# Designing a helical minibinder against Csm2

The binder covers a largely helical surface of Csm2, a protein of the bacterial CRISPR Cms system, where aromatic and aliphatic side chains lie among charged ones. The starting design has 63 residues and meets this surface with two helices.

Target sequence: MNNPQRDAGRRDSRNNPQQSSFDKQQIKLAPGNLPTDLFCKVAEDAAKDVAQWKEEGQCVGRDASKSTQLRKFYDEICMWNSKVQQEPERFEEVLPFILMLKAKVAYAKGRKHVNGNYFTLLNHCLTEIENNPCQETLNNLKFFMEAFTGFYKVYGPKN

Starting design: MKKKLTKKERERKREWQEFLISQAREMIDEAKDDLEETGDPEIRERLRNAIRYLERILKKYLQ

Predicted complex (target, then binder):
């Protein structure tokens, strides 16, 4: 007969999950469908996530990435975006150099120059470029990272 | 590919390609320095793959 024992195999217990975790799927960069709060609330929450911000004490987390390390990635994105804004036909030639940031950020995570939250954030943003590769998506990445960087001055470590 | 570029357009295209070559070479040099600094086999393999990829980009522009 068909009466198999139900065996959960997993213990899904009474975890008390943290009040919130940042969902990187909120970051949409493709033109035409930007979330209304992409450059404000979404960028602010991303900055808190990378800072490992502790809301109860309103203080930065111990494993927060240093601002100087994140600045290097932001500056490179700005440089490539500027070249494409000057001449949009450059986008196809610039795209490989933007995507190389996936390798650079993986190396930086391995050396602990950036934390896992920043690694996952930048990887997601670069995947948004891969899925919708055009100058406008790159420009939206630049503006998102600009907003993120501004909020990181508030929530990140002082160094 | 269009062949009828003005002299100014040819010079600007050459300057742009030289910039891309310079950027790829700089990235390759950085990745090689990183290889000397890490012993992690997985990171080393990722760095080697990045170097191969950048070298293919260079070949595209130096042909």
């Amino acid at each position: 007969m068909n009466n198999p024992q139900r065996d959960a195999g997993r213990r899904d217990s009474r975890n008390n999950p943290q009040q919130s975790s940042f969902d990187k799927q909120q970051i949409k960069l493709a033109p035409g469908n930007l979330p209304t709060d992409l450059f404000c609330k979404v960028a602010e929450d991303a900055a808190k996530d990378v800072a490992q911000w502790k809301e109860e004490g309103q203080c930065v987390g111990r494993d927060a990435s240093k601002s100087t390390q994140l600045r290097k990635f932001y500056d490179e994105i700005c440089m490539w975006n500027s070249k494409v804004q000057q001449e949009p036909e450059r986008f196809e030639e610039v795209l490989p150099f933007i995507l190389m940031l996936k390798a650079k950020v993986a190396y930086a995570k391995g050396r602990k120059h950036v934390n896992g939250n920043y690694f996952t954030l930048l990887n997601h943003c670069l995947t948004e470029i891969e899925n919708n590769p055009c100058q406008e998506t790159l420009n939206n990445l630049k503006f998102f990272m600009e907003a993120f960087t501004g909020f990181y001055k508030v929530y990140g470590p002082k160094n | 590919m269009k062949k009828k570029l003005t002299k100014k357009e040819r010079e600007r295209k050459r300057e742009w390609q030289e910039f891309l070559i310079s950027q790829a070479r700089e990235m390759i040099d950085e990745a090689k320095d990183d290889l000397e600094e890490t012993g992690d086999p997985e990171i080393r393999e990722r760095l080697r793959n990045a170097i191969r990829y950048l070298e293919r980009i260079l070949k595209k522009y130096l042909q």

Every structure and outcome described here is a model's prediction, and none has been checked by experiment. Each candidate is compared with the parent sequence, the best design up to that point, and its mutations are carried forward only if it improves on it.

The binder's first helix runs from the target's Glu87 and Trp80, past Phe97, to Tyr107 and Arg111. The second returns over the target's Met100 and Pro96 towards Glu93. Throughout, residues numbered 79 or higher are the target's, and the rest are the binder's.

## The second helix

Y53R brings a predicted gain in affinity. The binder's Tyr53 rests against the target's Pro96, whereas arginine makes no steady contact. The contacts do not explain the gain, although a flexible, charged side chain may suit a partly exposed site. Y53R enters the parent sequence.

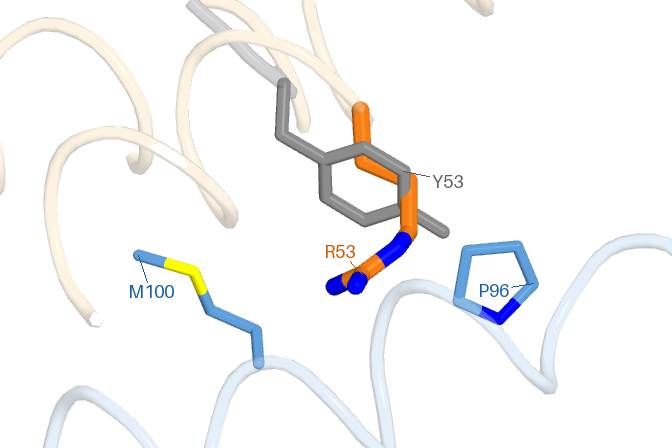
Y53R beside the target's Pro96 and Met100, with the old side chain gray, the new one orange and target residues blue, as in all close-ups. These views use one predicted model apiece and draw its polar contacts as dashes; some don't hold up in repeat predictions, and the text doesn't count them.

Y61L, modelled against the target, gives a loss in affinity. The binder's Tyr61 donates a hydrogen bond to the target's Glu93. Leucine has no donor in its side chain and finds no lasting contact, which may account for the loss.

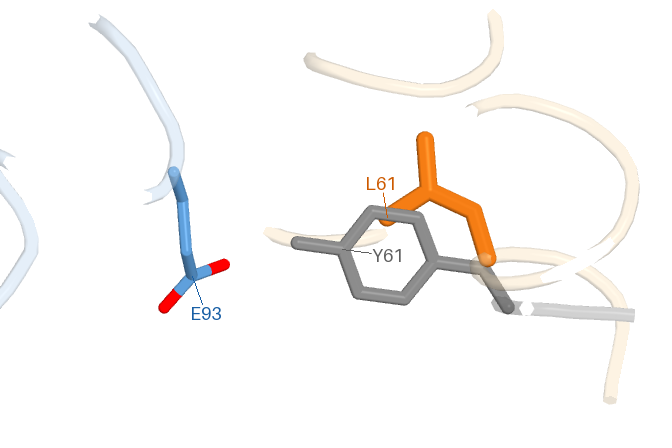
Y61L and the target's Glu93.

The L54F candidate, set against the parent sequence, is predicted to bind about equally well. Leu54 lies against the target's Phe97 and Met100, and phenylalanine extends this to Pro96. Elsewhere, the binder's Glu30 gains a salt bridge to Lys104 while Arg46 leaves Ala103. The extra bulk brings no net benefit.

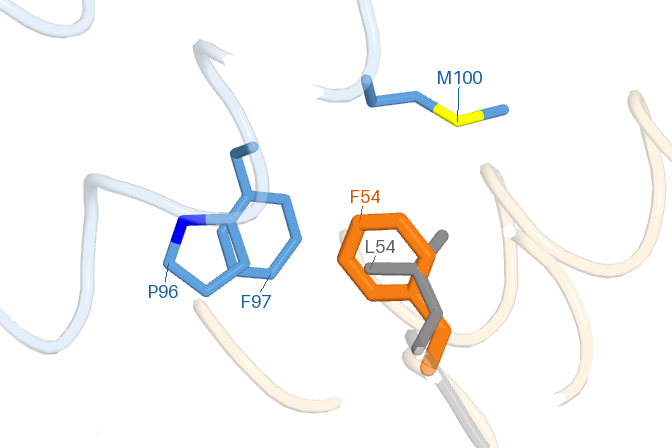
L54F with the target's Pro96, Phe97 and Met100.

I43Y with R53M leads to a large predicted loss. Ile43 touches the target's Ala106 and Tyr107, but tyrosine shifts to Ala103 and Ala106, and the binder's Thr38 also loses Tyr107. Met53 restores contact with Pro96. Disturbed packing around Tyr107 is a plausible cause, though the two mutations cannot be separated.

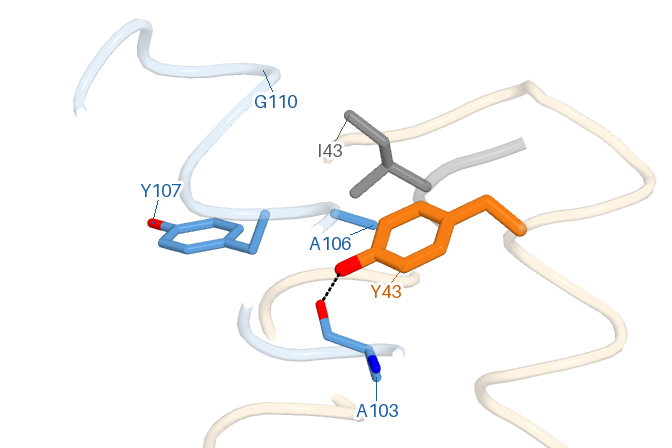
I43Y among the target's Ala103, Ala106, Tyr107 and Gly110.

## The Trp80 patch and the rest of the helical face

For F19P, the computed result is a large loss in affinity. The binder's Phe19 lies against the target's Met79, Trp80 and Lys83; with proline, the binder cannot be placed reliably. Proline removes the aromatic ring and a backbone hydrogen-bond donor, so it probably harms both the contact and the helix.

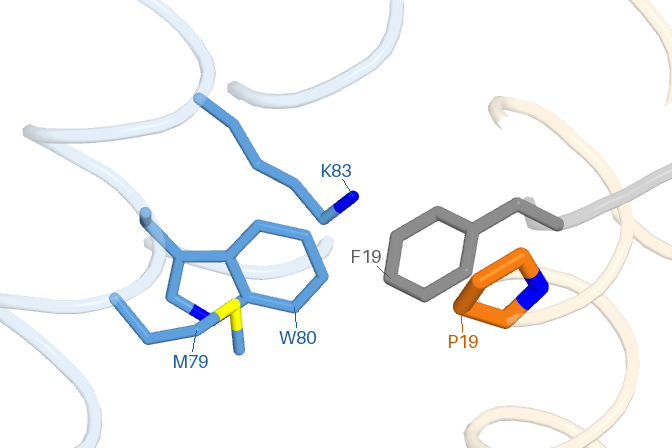
F19P with the target's Met79, Trp80 and Lys83.

Compared with the parent sequence, L20K is a weaker predicted binder. Leu20 sits among the target's Trp80, Glu93 and Phe97. Lysine forms a salt bridge with Glu93 but abandons both aromatic rings, and the binder's Tyr61 loses its hydrogen bond to that glutamate. An ion pair appears to be a poor exchange for hydrophobic packing here.

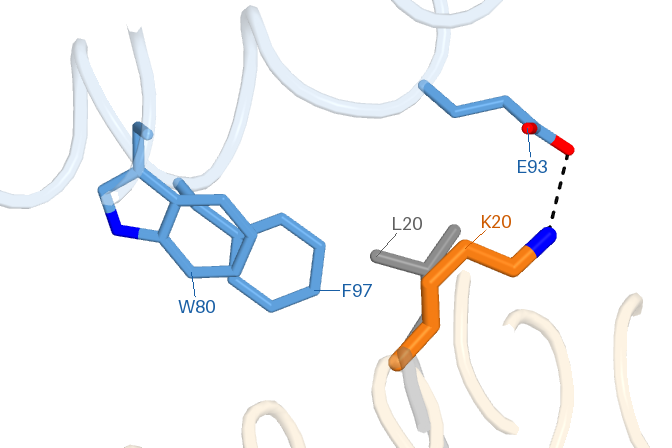
L20K with the target's Trp80, Glu93 and Phe97.

D34R with A50I produces a large drop in predicted affinity. The new side chains keep their predecessors' partners, Tyr107 and Met100 respectively. However, the binder's Thr38 and Ile43 lose Tyr107, Glu37 loses its salt bridge to Arg111, and Arg46 approaches the like-charged Lys102. Added bulk or positive charge may displace this end of the binder, but neither mutation is isolated.

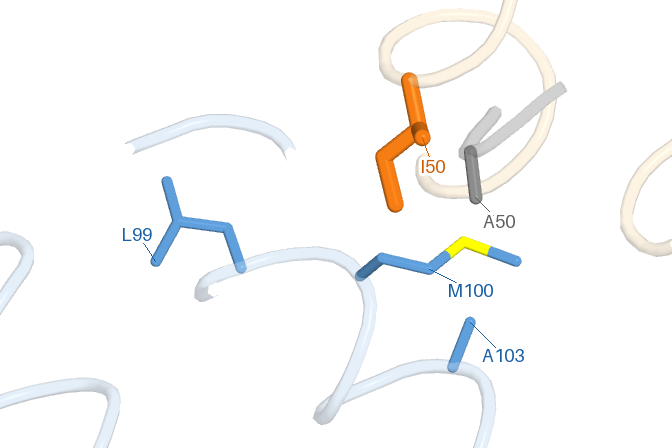
A50I with the target's Leu99, Met100 and Ala103.

F19Y with A24L, assessed against the target, shows a predicted loss. Tyr19 keeps Trp80 and Lys83 but loses Met79. Leu24 meets Phe97 as alanine does, while the binder's Leu54 loses that ring. Either the added hydroxyl or crowding at Phe97 could be responsible.

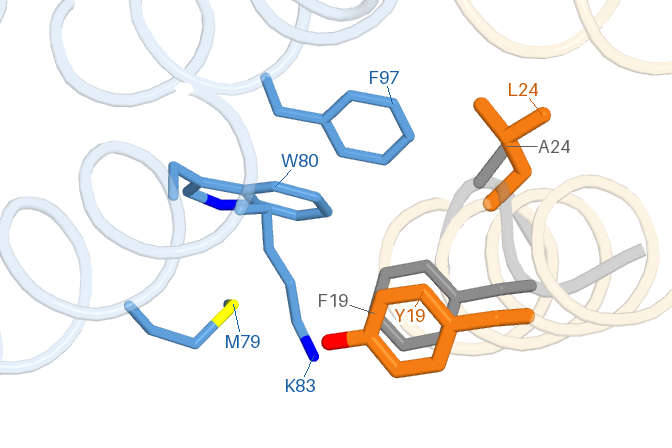
F19Y and A24L with the target's Met79, Trp80, Lys83 and Phe97.

The A50V candidate is expected to bind about as well as the parent sequence. Valine retains the target's Met100, and the binder's Arg53 now reaches it too. The Glu30 salt bridge to Lys104 appears, but Ile43 and Arg46 lose Ala106 and Ala103. These changes seem to cancel, and alanine stays.

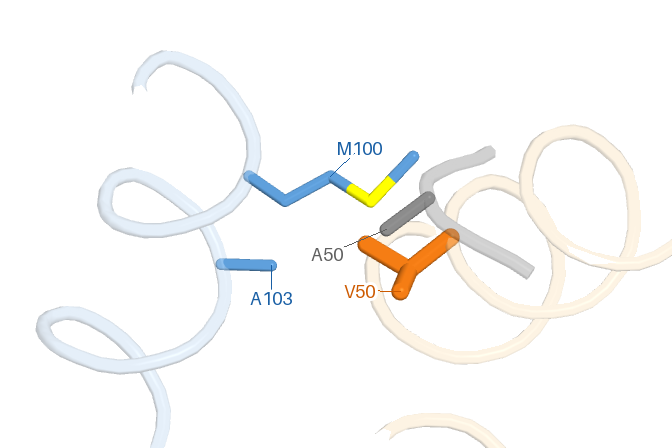
A50V with the target's Met100 and Ala103.

F19L with L47T incurs a large predicted loss. Leu19 holds only the target's Lys83, giving up Met79 and Trp80. The binder's Leu47 merely grazes Ala103 and Tyr107, and threonine has no steady contact. More packing is lost at position 19, but this pair alone cannot apportion the effect.

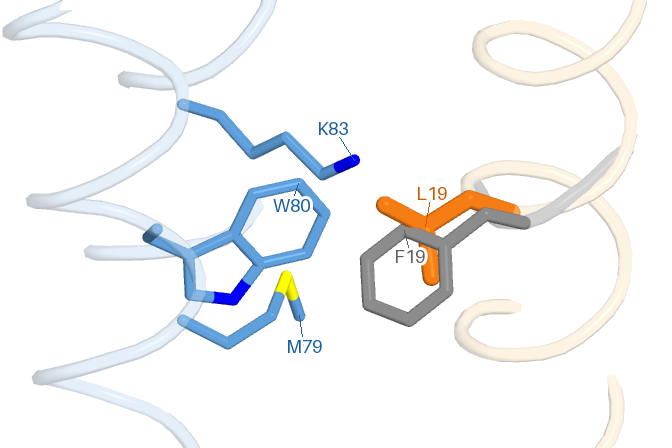
F19L with the target's Met79, Trp80 and Lys83, the old binder overlaid on the new pose.

F19L alone, modelled against the target, also gives a large loss. Leucine again keeps only Lys83, and the binder's Trp16 switches its hydrogen bond from Glu93 to Glu87. This mutation is thus enough to do the damage, which suggests that the site needs the reach and flat face of a ring as well as hydrophobicity.

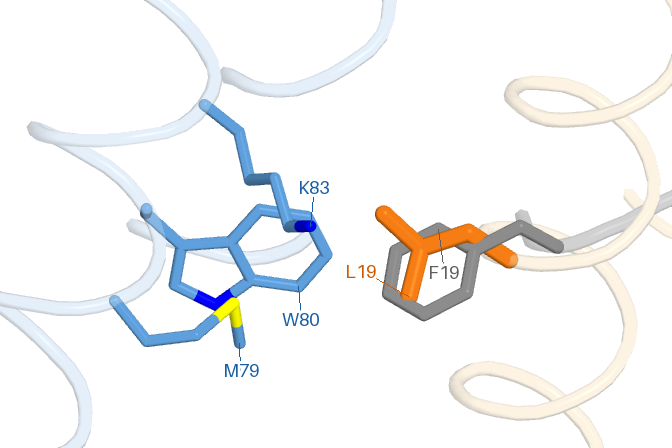
F19L alone, with the target's Met79, Trp80 and Lys83.

## The Met100 region and the Glu87 edge

Set against the parent sequence, L54A is a stronger predicted binder. Leucine contacts the target's Phe97 and Met100, whereas alanine only brushes Met100. The binder's Arg53 settles against Met100, and Met27 leaves Phe97. A small residue may let the helix sit more comfortably, although the tolerance of phenylalanine argues against simple overcrowding. L54A is carried forward with Y53R.

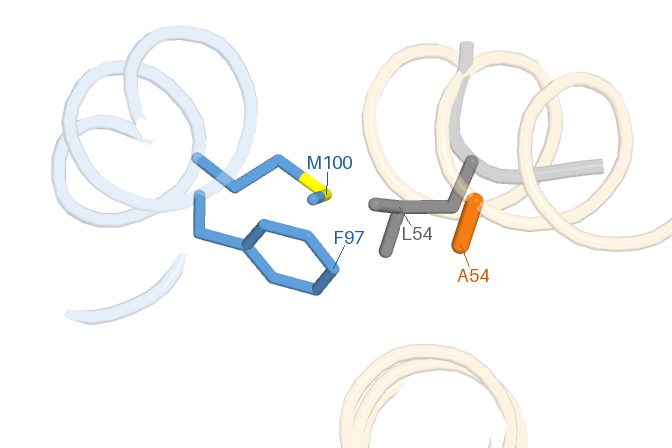
L54A with the target's Phe97 and Met100.

R12Y with F19L results in a large predicted loss. Tyrosine replaces the binder's salt bridge from Arg12 to Glu87 with a packing contact. Leu19 reaches Trp80 and Lys83 this time but still misses Met79, and the distant Glu37 and Ile43 lose Tyr107. Since F19L is already costly alone, the effect of R12Y remains uncertain.

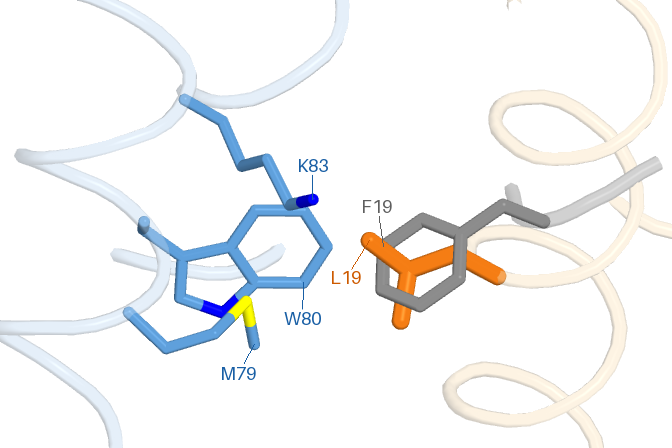
F19L in the candidate carrying R12Y, with the target's Met79, Trp80 and Lys83.

For W16D with R53I, the model gives a large loss in affinity. Trp16 lies against the target's Lys83, Arg90 and Val94 and hydrogen-bonds to Glu93. Aspartate pairs with Lys83 and still touches Arg90, but loses Val94 and Glu93 and sits near the like-charged Glu87. Ile53 keeps Met100 and loses Pro96. Removal of the indole is the likelier cause, though it is not tested alone.

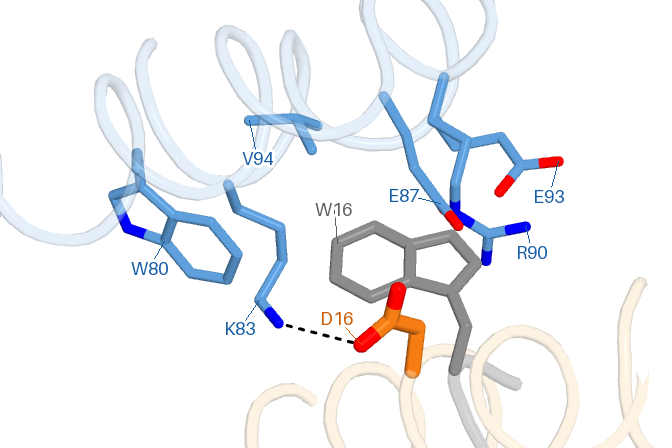
W16D among the target's Trp80, Lys83, Glu87, Arg90, Glu93 and Val94.

The A54G candidate is predicted to bind more weakly than the parent sequence. Glycine gives up the light contact with the target's Met100, as does the binder's Arg53 its own, though Met27 regains Phe97. Alanine may be the useful minimum, retaining a methyl group and favoring a helix where glycine loosens it.

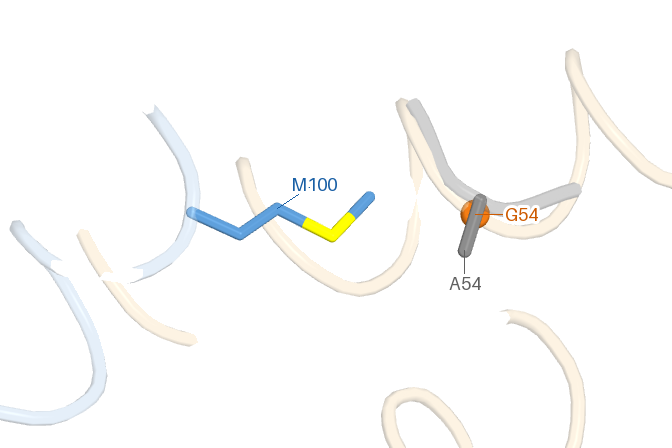
A54G and the target's Met100.

## Around Tyr107, Met100 and Glu93

E37Q with A50N yields a predicted gain in affinity. Glu37 has a hydrogen bond to the target's Tyr107 and a salt bridge to Arg111; glutamine simply rests against Tyr107. Asn50 keeps alanine's contact with Met100 and adds a hydrogen bond to its backbone. That bond is an appealing explanation, but neither mutation is tested alone. Both join the parent sequence.

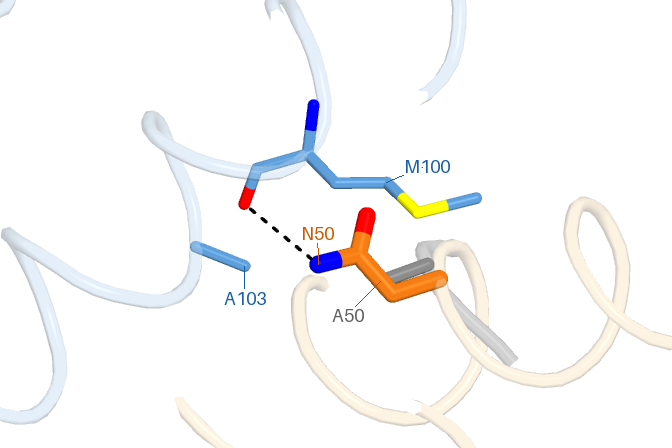
A50N with the target's Met100 and Ala103.

D34I with Q37G, evaluated against the target, gives a predicted loss. Ile34 touches Tyr107 as aspartate does, while Gly37 scarcely reaches it. Elsewhere, the binder's Leu20, Ala24 and Ile43 lose Trp80, Phe97 and Tyr107 respectively, and Arg46 moves against the like-charged Lys102. The binder appears to shift along much of its length.

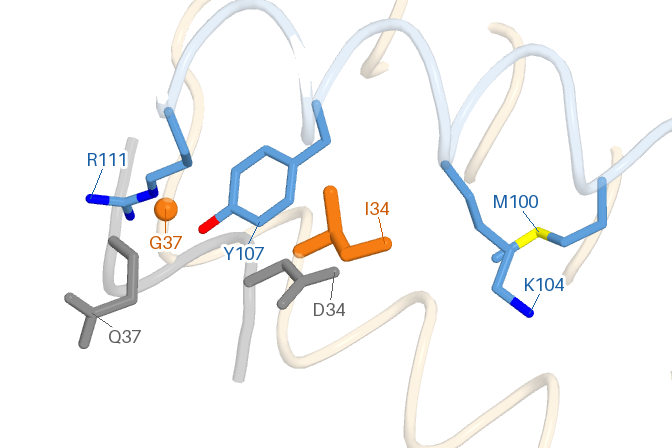
D34I and Q37G with the target's Met100, Lys104, Tyr107 and Arg111.

Q37G alone is predicted to be about equivalent to the parent sequence and is not retained. Glutamine's packing against the target's Tyr107 dwindles to faint contact with Tyr107 and Arg111. This side chain therefore seems dispensable, which points to D34I, at least alongside glycine, as the source of the preceding loss.

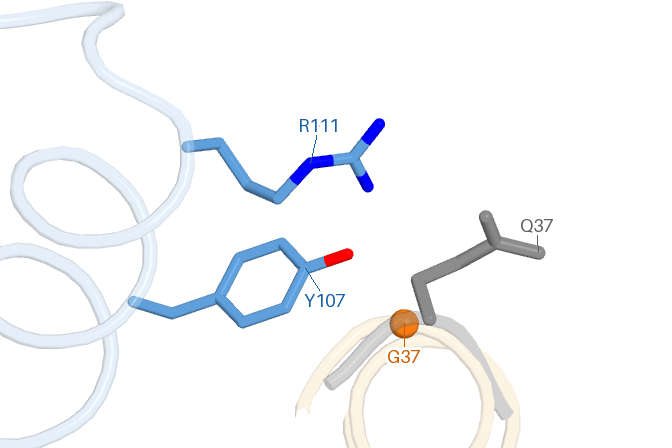
Q37G with the target's Tyr107 and Arg111.

Y61M leaves predicted affinity about unchanged, and tyrosine stays. Methionine gives up the hydrogen bond to the target's Glu93 and only skims that residue. The bond is thus not essential, and its removal cannot fully explain the Y61L result. Flexible methionine may fit better than branched leucine, although the parent sequences also differ.

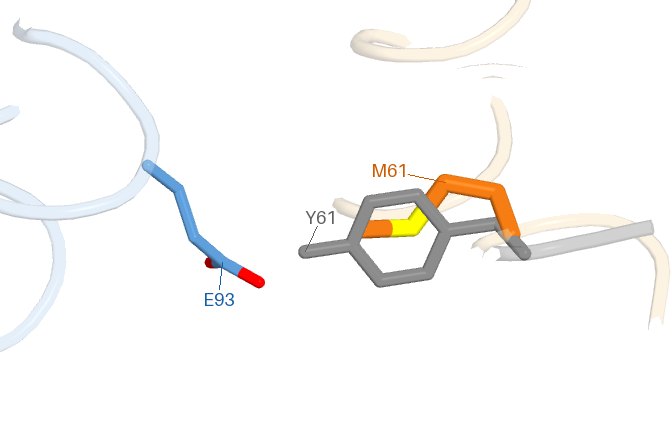
Y61M and the target's Glu93.

## What the Csm2 surface asks of a binder

The best design carries E37Q, A50N, Y53R and L54A, and is predicted to bind far more strongly than the starting design, with a confidently modelled interface.

Final design: MKKKLTKKERERKREWQEFLISQAREMIDEAKDDLEQTGDPEIRERLRNNIRRAERILKKYLQ

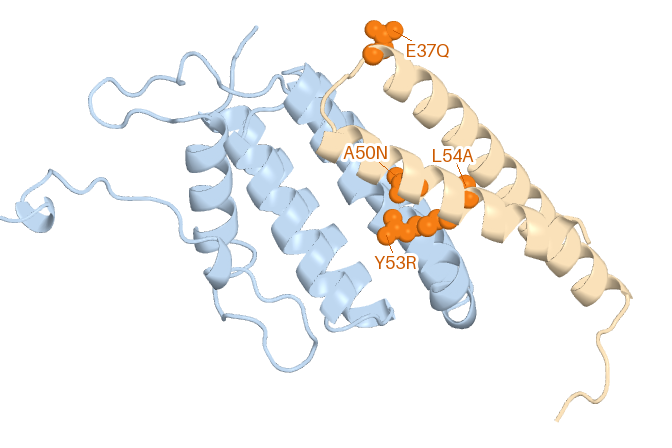
The whole final complex, with the target pale blue, the binder pale orange and side chains that differ from the start as orange spheres.

The predictions favor an aromatic and hydrophobic anchor on the binder's first helix. The clearest requirement is Phe19 against the target's Met79, Trp80 and Lys83, followed by nonpolar Leu20 between Trp80 and Phe97. Trp16 and the small Ala24 are also worth keeping, although the evidence comes from paired mutations.

Around the target's Met100, the predictions favor alanine at binder position 54, arginine at 53 and, in combination with Gln37, an asparagine at 50 that bonds to the target's backbone. Near Tyr107, they support retaining Asp34 and Ile43. Position 37 is more permissive, and position 61 accepts tyrosine or methionine.

The changes to avoid are proline or leucine at 19, lysine at 20, glycine at 54, leucine at 61 and, less certainly, bulkier residues at 34 and 43. In these models, a new salt bridge does not make up for lost packing against the target's aromatic rings.